Student: The target is the head decoration protein from the Terrabacteria group: MAENLYSKIGEVKLDNLIADSIVPVLVKGITLEKGQGVLKRGTVLGIVTATGLAKVVDSSKTDGTENADCILADDVDTGDGSATTDFPAQAYISGCFNRNALIFGGTDTVEKHETRLRELGIFLKDNIAY

The starting binder is: GSLRVRFDKEGGWVLFQFNKEGEGSVLAVTLKKDGSLSIYYWSDNEEFEFKIKSRDYEELKEIVLEILKELGFPEYEEFREEFEKVVEIFEKLQ

Predicted structure:
């Protein structure tokens, strides 16, 4: 349930994606464009400038999704494009995350997007035990 | 540079995020109403973090101001104004 992902700061949940609580973990609602198949928790998303829809980030694009914006909070199956609507979801806009758990589009790697994510308030760390 | 302020009155915390002009350098400062201050700094060349706690919000404000000065962030006046607004609210919640 997306709205319960960081309900308690004093109860840090061990998670392959969320690496630290020193920066508050914050979420926003987004709409995933249909037809992207199954997108996994930890997928870095960009926003299509023309539509406001979220797609996997890919630096080879020119539609706005070349720029990282947020991190998908839950797995979502966006299907093959046959659906009549796009898919609401939750995405992280702040916090400390495990750089090794992030998923990018195209041939992108974490190094391509790390500085942009940091500027947004999304910091990347190795996964850290309590 | 810029300053983004994210305040959660019900949660009793405020996040001050300072982005240094020219890219790459970010200082994240989280103040809780109980006097806990968390500092996280990341740039291309260095990264550090630490936590402190004080019952004196003015002391915490001065620590943040000194860090901003040492790291070359230019948003001191906006930070002072926002910090004082948040502290006034926190003191009413006590």
């Amino acid at each position: 349930m997306a709205e319960n992902l960081y309900s308690k700061i004093g109860e840090v949940k061990l998670d392959n994606l969320i690496a630290d609580s020193i920066v508050p973990v914050l979420v926003k609602g987004i709409t995933l464009e249909k037809g992207q198949g199954v997108l996994k928790r930890g997928t870095v998303l960009g926003i299509v400038t023309a539509t406001g829809l979220a797609k996997v980030v890919d630096s080879s694009k020119t539609d706005g999704t070349e720029n990282a914006d947020c991190i998908l909070a839950d797995d979502v199956d966006t299907g093959d494009g046959s659906a009549t609507t796009d898919f609401p979801a939750q995405a992280y806009i702040s916090g400390c995350f495990n750089r090794n758990a992030l998923i990018f589009g195209g041939t992108d790697t974490v190094e391509k997007h790390e500085t942009r994510l940091r500027e947004l308030g999304i910091f990347l760390k190795d996964n850290i035990a309590y | 540079g810029s300053l983004r302020v994210r305040f959660d009155k019900e949660g009793g915390w405020v996040l001050f995020q300072f982005n240094k002009e020219g890219e790459g350098s970010v200082l994240a400062v989280t103040l809780k109403k109980d006097g806990s201050l968390s500092i996280y700094y990341w740039s291309d060349n260095e990264e550090f973090e630490f936590k402190i706690k004080s019952r004196d919000y003015e002391e915490l404000k001065e620590i943040v101001l000194e860090i901003l000065k040492e790291l070359g962030f230019p948003e001191y006046e906006e930070f002072r104004e926002e910090f004082e607004k948040v502290v006034e609210i926190f003191e009413k919640l006590q």

Tutor: All structures and changes in binding here are predicted, not measured.

Student: In the first trial, do the binder swaps Glu23Pro and Tyr40Trp reduce binding?

Tutor: Yes, predicted binding falls, so the start remains the reference. Tyr40, on the binder's fourth strand, packs against target Ile22, Val23, Phe123 and Lys125, while Glu23 makes no steady contact. The variant cannot be placed reliably, so whether tryptophan's bulk or proline's rigidity is responsible stays open.

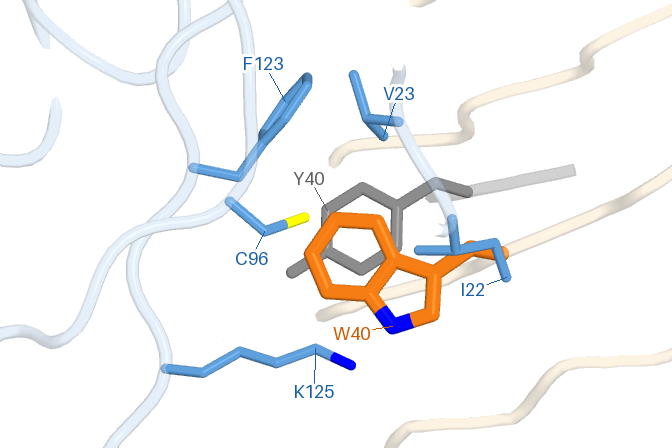
Tyr40Trp beside target Ile22, Val23, Phe123 and Lys125, with the old side chain gray, the new one orange and target residues blue. These views use one predicted model apiece and draw its polar contacts as dashes; only those that persist from model to model count as bonds in the text.

Student: With Lys32Tyr and Trp42Tyr, is affinity gained or lost?

Tutor: The predicted gain is large, and this becomes the reference. Trp42, on the fourth strand, lies against target Arg118 and Phe123. Tyrosine keeps the Arg118 packing and adds a hydrogen bond to it, so a polar group may suit this spot. Tyr32 only grazes target Ser21 and Pro24, and binder Arg6 and Gln17 gain bonds to the target backbone. Neither swap can take sole credit.

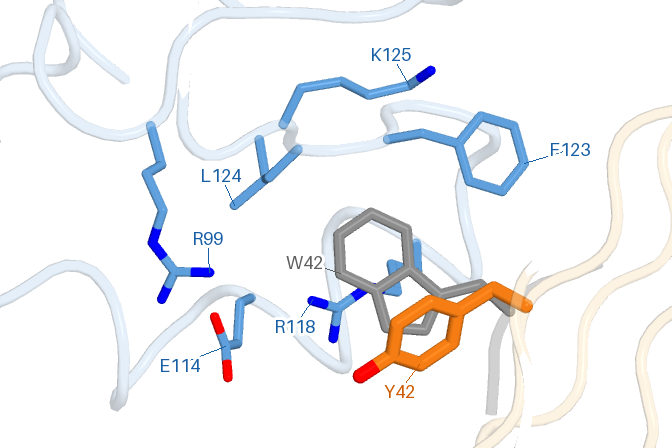
Trp42Tyr with target Arg118, Phe123 and Lys125.

Student: Do Gly11Leu and Thr30Val make the binder stick better?

Tutor: Yes, modelled binding improves, and both enter the reference. On the third strand, Thr30 touches target Pro24, whereas valine touches Val23 too. Trading a hydroxyl for a methyl plausibly suits that nonpolar patch. Loop position 11 has no lasting contact either way, though an indirect effect is possible.

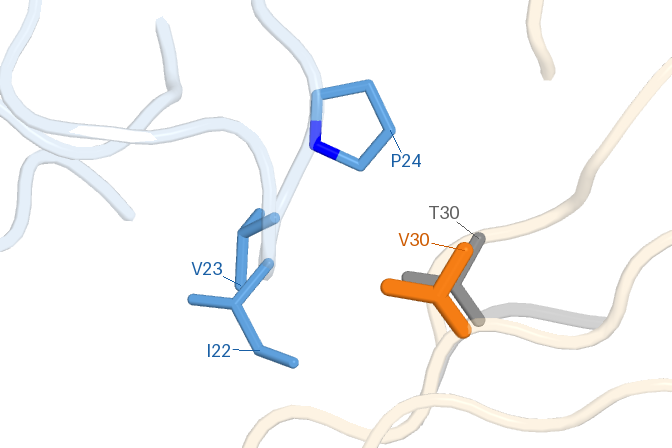
Thr30Val beside target Ile22, Val23 and Pro24.

Student: Do Asp8Tyr and Val26Ala weaken binding?

Tutor: Yes, sharply in the prediction, so neither is kept. Tyr8 rests on target Leu26, which aspartate only brushed. On the third strand, however, binder Val26 packs on target Arg118 and Phe123, and alanine reaches only Phe123. The smaller side chain may leave that space underfilled.

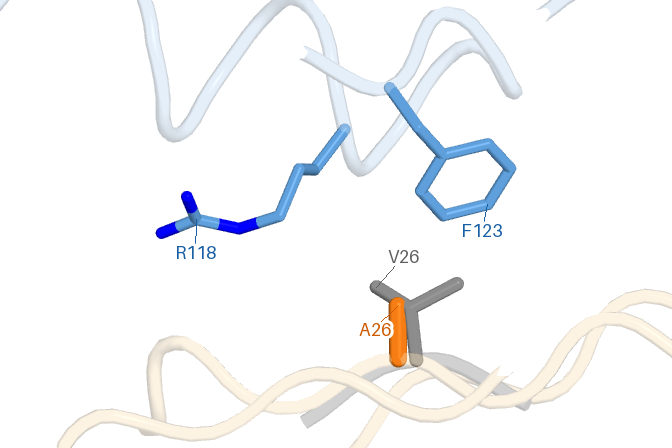
Val26Ala with target Arg118 and Phe123.

Student: How does affinity change with Glu10Asp, Gln17Asn and Lys51Ile?

Tutor: It is expected to drop steeply, and the reference stays. Position 10 remains off the interface, Ile51 packs on target Ile22 as lysine does, and Asn17 retains glutamine's bonds to the backbone of target Arg118 and Glu119. Yet binder Arg4 and Asn19 lose their bonds to the backbone of target Leu120 and Glu119. Shortening residue 17 may disturb its neighbours.

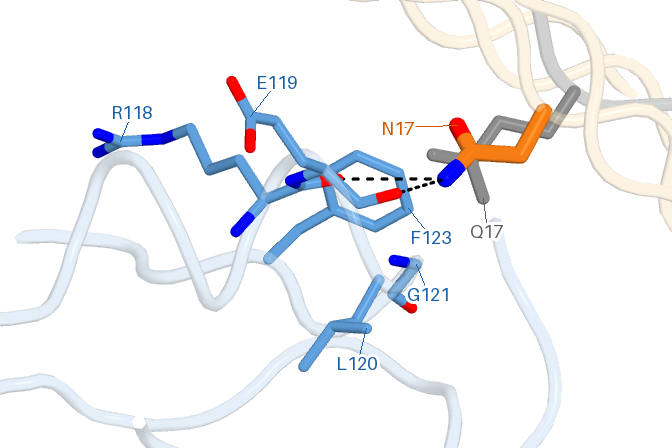
Gln17Asn beside target Arg118, Glu119 and Leu120.

Student: Is the hold tighter with Glu10Asp, Tyr42Asp and Glu47Asp?

Tutor: Yes, computed binding improves, and this is the new reference. Where Tyr42 packs on target Arg118, aspartate adds a salt bridge and also touches target Phe123. Binder Asp44 now pairs with the same arginine. Asp10 and Asp47 have no steady target partner, so charge pairing is the likeliest explanation, though it isn't isolated.

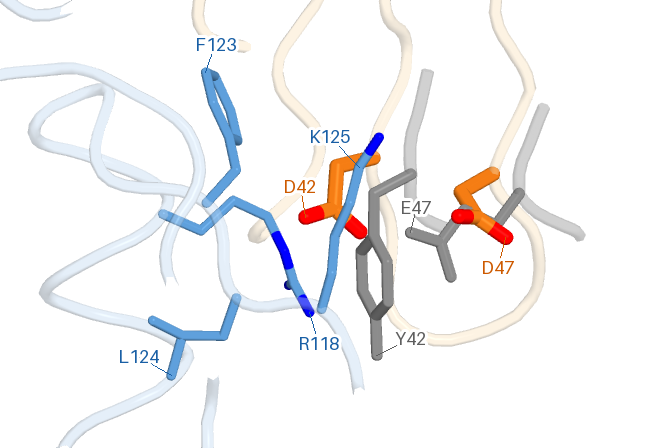
Tyr42Asp and Glu47Asp with target Arg118, Phe123, Leu124 and Lys125.

Student: Do Leu15Ala and Asn19Ser reduce binding?

Tutor: Yes, the predicted loss is large, and both are dropped. On the second strand, Asn19 hydrogen-bonds to the backbone of target Glu119, which the shorter serine hardly reaches. Ala15 also gives up leucine's faint contact with target Ser94. Either shortening could matter.

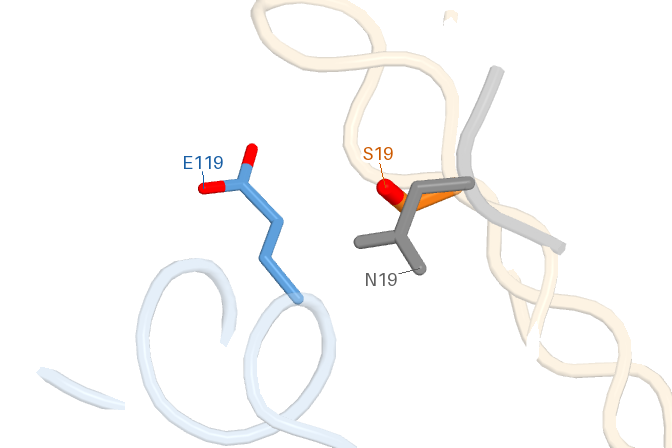
Asn19Ser beside target Glu119.

Student: Does pairing Asp8Tyr with Ser38Ala gain or lose affinity?

Tutor: It loses a great deal in the model, so the reference stands. Tyr8 again finds target Leu26. But Ser38, on the fourth strand, sits against target Ile22, which alanine merely skims, and binder Lys51 loses its Ile22 contact too. A looser fit around that isoleucine may be the cost.

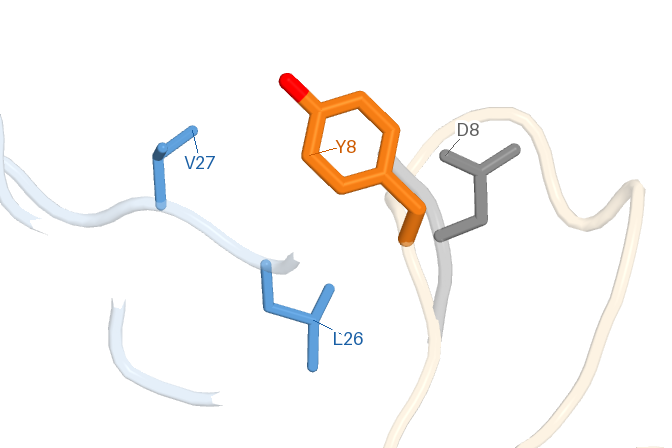
Asp8Tyr near target Leu26 and Val27.

Student: Do Arg4Met and Gly24Pro help it stick?

Tutor: No, predicted binding is much worse, and neither is kept. Arg4 lightly touches target Glu119 and Leu120, and methionine only Leu120. Pro24 preserves glycine's backbone bond to target Arg118. These contacts explain little, though lost charge or a strained binder loop might contribute.

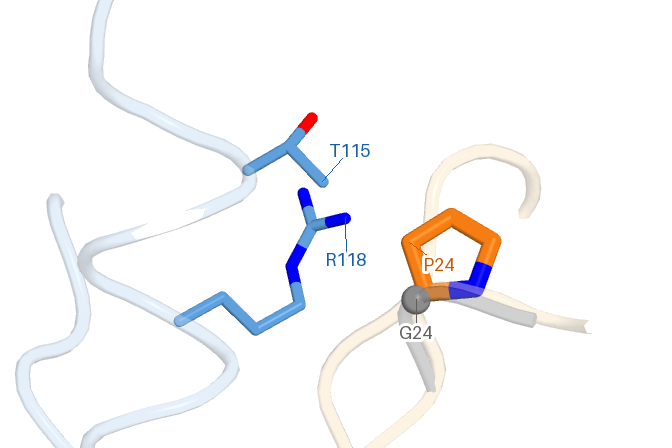
Gly24Pro near target Thr115 and Arg118, with the old binder laid onto the new pose.

Student: Is binding reduced by Asp8Tyr with Lys51Ile?

Tutor: Yes, it is predicted to weaken, so the reference is unchanged. Tyr8 adds packing on target Leu26, and Ile51, on the fifth strand, keeps lysine's contact with target Ile22. The contacts don't account for the loss, but they show that extra packing need not help.

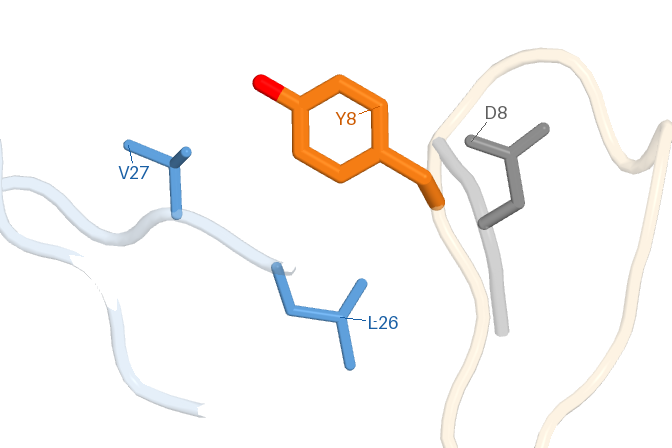
Asp8Tyr with target Leu26 and Val27.

Student: Which way does affinity go with Gly1Ser and Val26Ala?

Tutor: Far down in the prediction, and both are discarded. Position 1 stays clear of the target. Ala26 touches both target Arg118 and Phe123 this time, as valine does, but binder Asn19 loses its bond to the backbone of target Glu119. Both Val26Ala variants fare badly, suggesting that valine's bulk helps seat the binder.

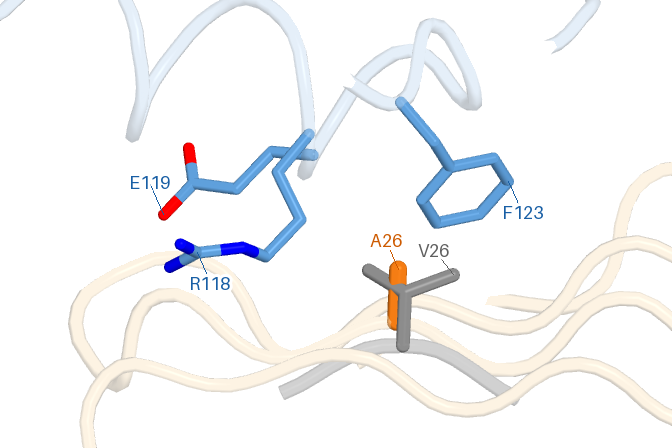
Val26Ala beside target Arg118, Glu119 and Phe123.

Student: Do Asp42Gln and Ser43Thr improve the grip?

Tutor: No, modelled binding stays roughly where it is, and the reference is retained. Gln42 keeps the packing and replaces the salt bridge to target Arg118 with hydrogen bonds to that residue and the backbone of target Leu124. Thr43 bonds through its backbone to Arg118, which serine only brushes. Hydrogen bonds can apparently stand in for the charge at 42.

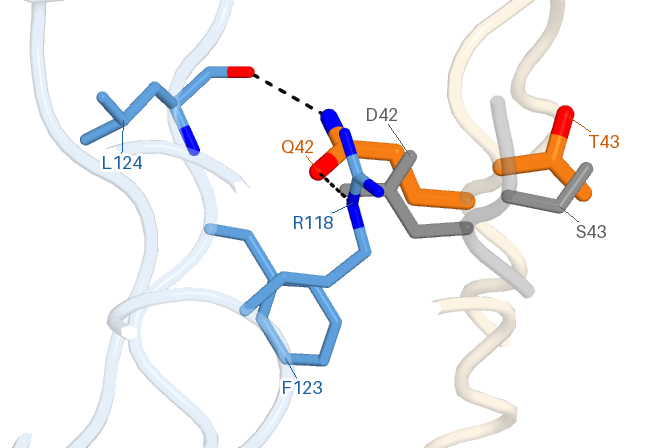
Asp42Gln and Ser43Thr with target Arg118, Phe123 and Leu124.

Student: Do Trp13Phe, Asp44Trp and Lys51Phe weaken binding?

Tutor: Yes, heavily by prediction, so none carries forward. Phe13, on the second strand, still covers target Pro24 and Leu26. But Trp44 trades a salt bridge with target Arg118 for simple packing, Phe51 loses target Ile22, and binder Asp42 stops packing on target Arg118 and Phe123. Those losses look more likely to matter.

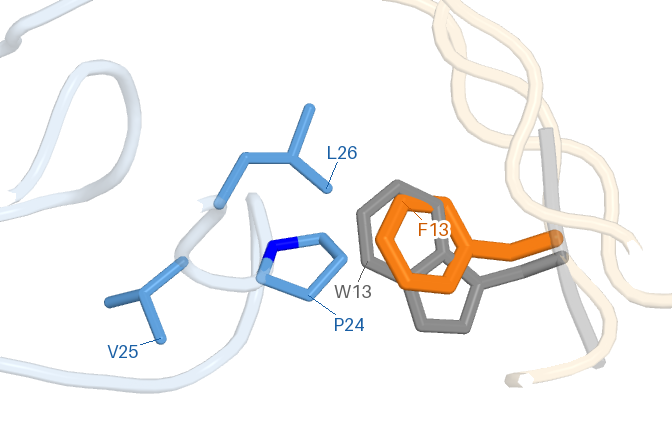
Trp13Phe beside target Pro24, Val25 and Leu26.

Student: Do Asp8Tyr, Trp13Phe and Lys51Ile together gain or lose affinity?

Tutor: They lose predicted affinity, and the reference holds. Tyr8 meets target Leu26, and Phe13 and Ile51 keep their predecessors' contacts, but binder Arg6 lets go of target Leu26 and the Leu120 backbone. Asp8Tyr with Lys51Ile already gives a broadly similar loss, so phenylalanine at 13 may add little harm.

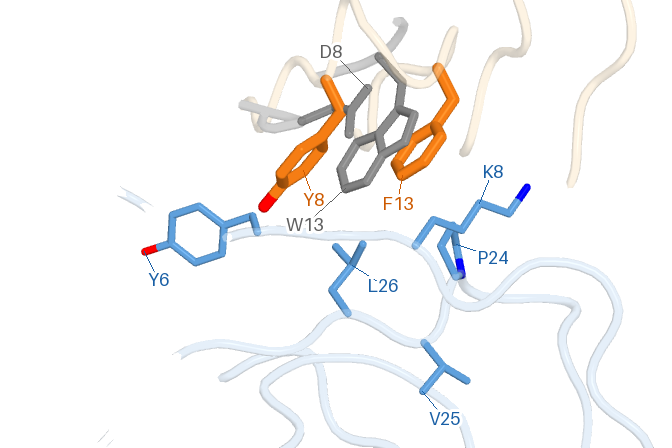
Trp13Phe and Asp8Tyr with target Pro24, Val25 and Leu26.

Student: Do Trp13Ile and Asn19Tyr make it stick better?

Tutor: No, computed binding is far worse, and both are set aside. Isoleucine scarcely reaches target Pro24 and loses target Leu26, perhaps for lack of a broad ring. Tyr19, like serine earlier, fails to make asparagine's bond to the backbone of target Glu119. Either loss could be responsible.

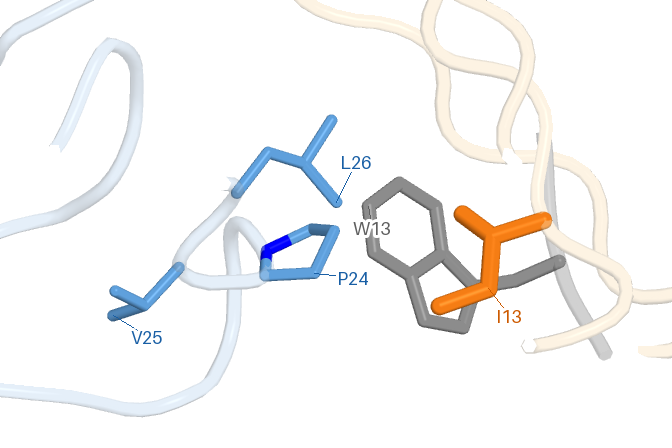
Trp13Ile beside target Pro24, Val25 and Leu26.

Student: Do Val26His and Glu49Gln reduce binding?

Tutor: Yes, the predicted drop is large, so the reference remains. His26 keeps valine's packing, adds target Gly121 and bonds to the backbone of target Arg118 and Glu119. However, binder Arg6, Gln17 and Asn19 lose their bonds to the target backbone, so the ring may displace them. Gln49 removes a like-charge pairing with target Asp20 and hydrogen-bonds to it, but its salt bridge to target Lys125 becomes a hydrogen bond.

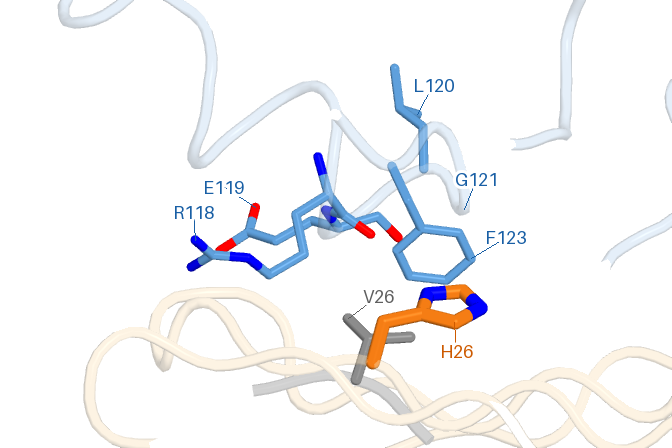
Val26His with target Arg118, Glu119, Gly121 and Phe123.

Student: Which design is best overall?

Tutor: The reference from the sixth trial, with a confidently modelled interface and far better predicted binding than the start. It carries Glu10Asp, Gly11Leu, Thr30Val, Lys32Tyr, Trp42Asp and Glu47Asp: GSLRVRFDKDLGWVLFQFNKEGEGSVLAVVLYKDGSLSIYYDSDNEDFEFKIKSRDYEELKEIVLEILKELGFPEYEEFREEFEKVVEIFEKLQ

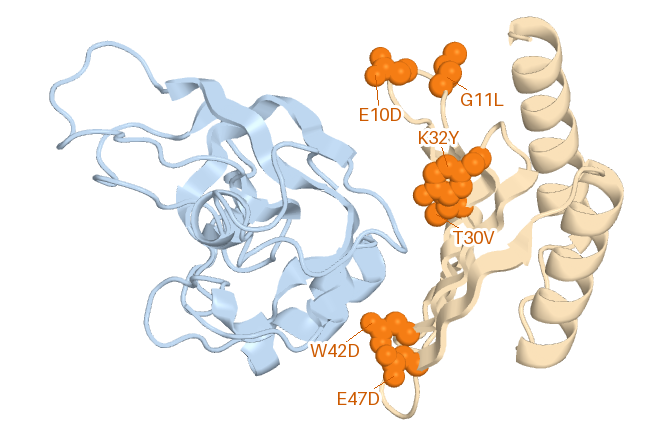
The final complex, with the target pale blue, the binder pale orange and side chains that differ from the start as orange spheres.

Student: What does this target want from a binder?

Tutor: The predictions favor polar partners for target Arg118: aspartate or glutamine at binder position 42, with Asp44 nearby. They also favor keeping binder Arg6, Gln17 and Asn19, which bond to the backbone of target Glu119 and Leu120.

The packing calls for close fits. Binder Val26 and Ala28 meet target Phe123, while Val30 and an aromatic ring at 13 cover target Pro24. Binder Ser38, Tyr40, Glu49 and Lys51 gather around target Ile22, with Glu49 also pairing with target Lys125.

Since the swaps come in groups, individual blame is tentative. Still, the predictions argue against shrinking or enlarging binder Val26, shortening Gln17, replacing Asn19 or Lys51, putting tyrosine at 8, and introducing proline at 23 or 24.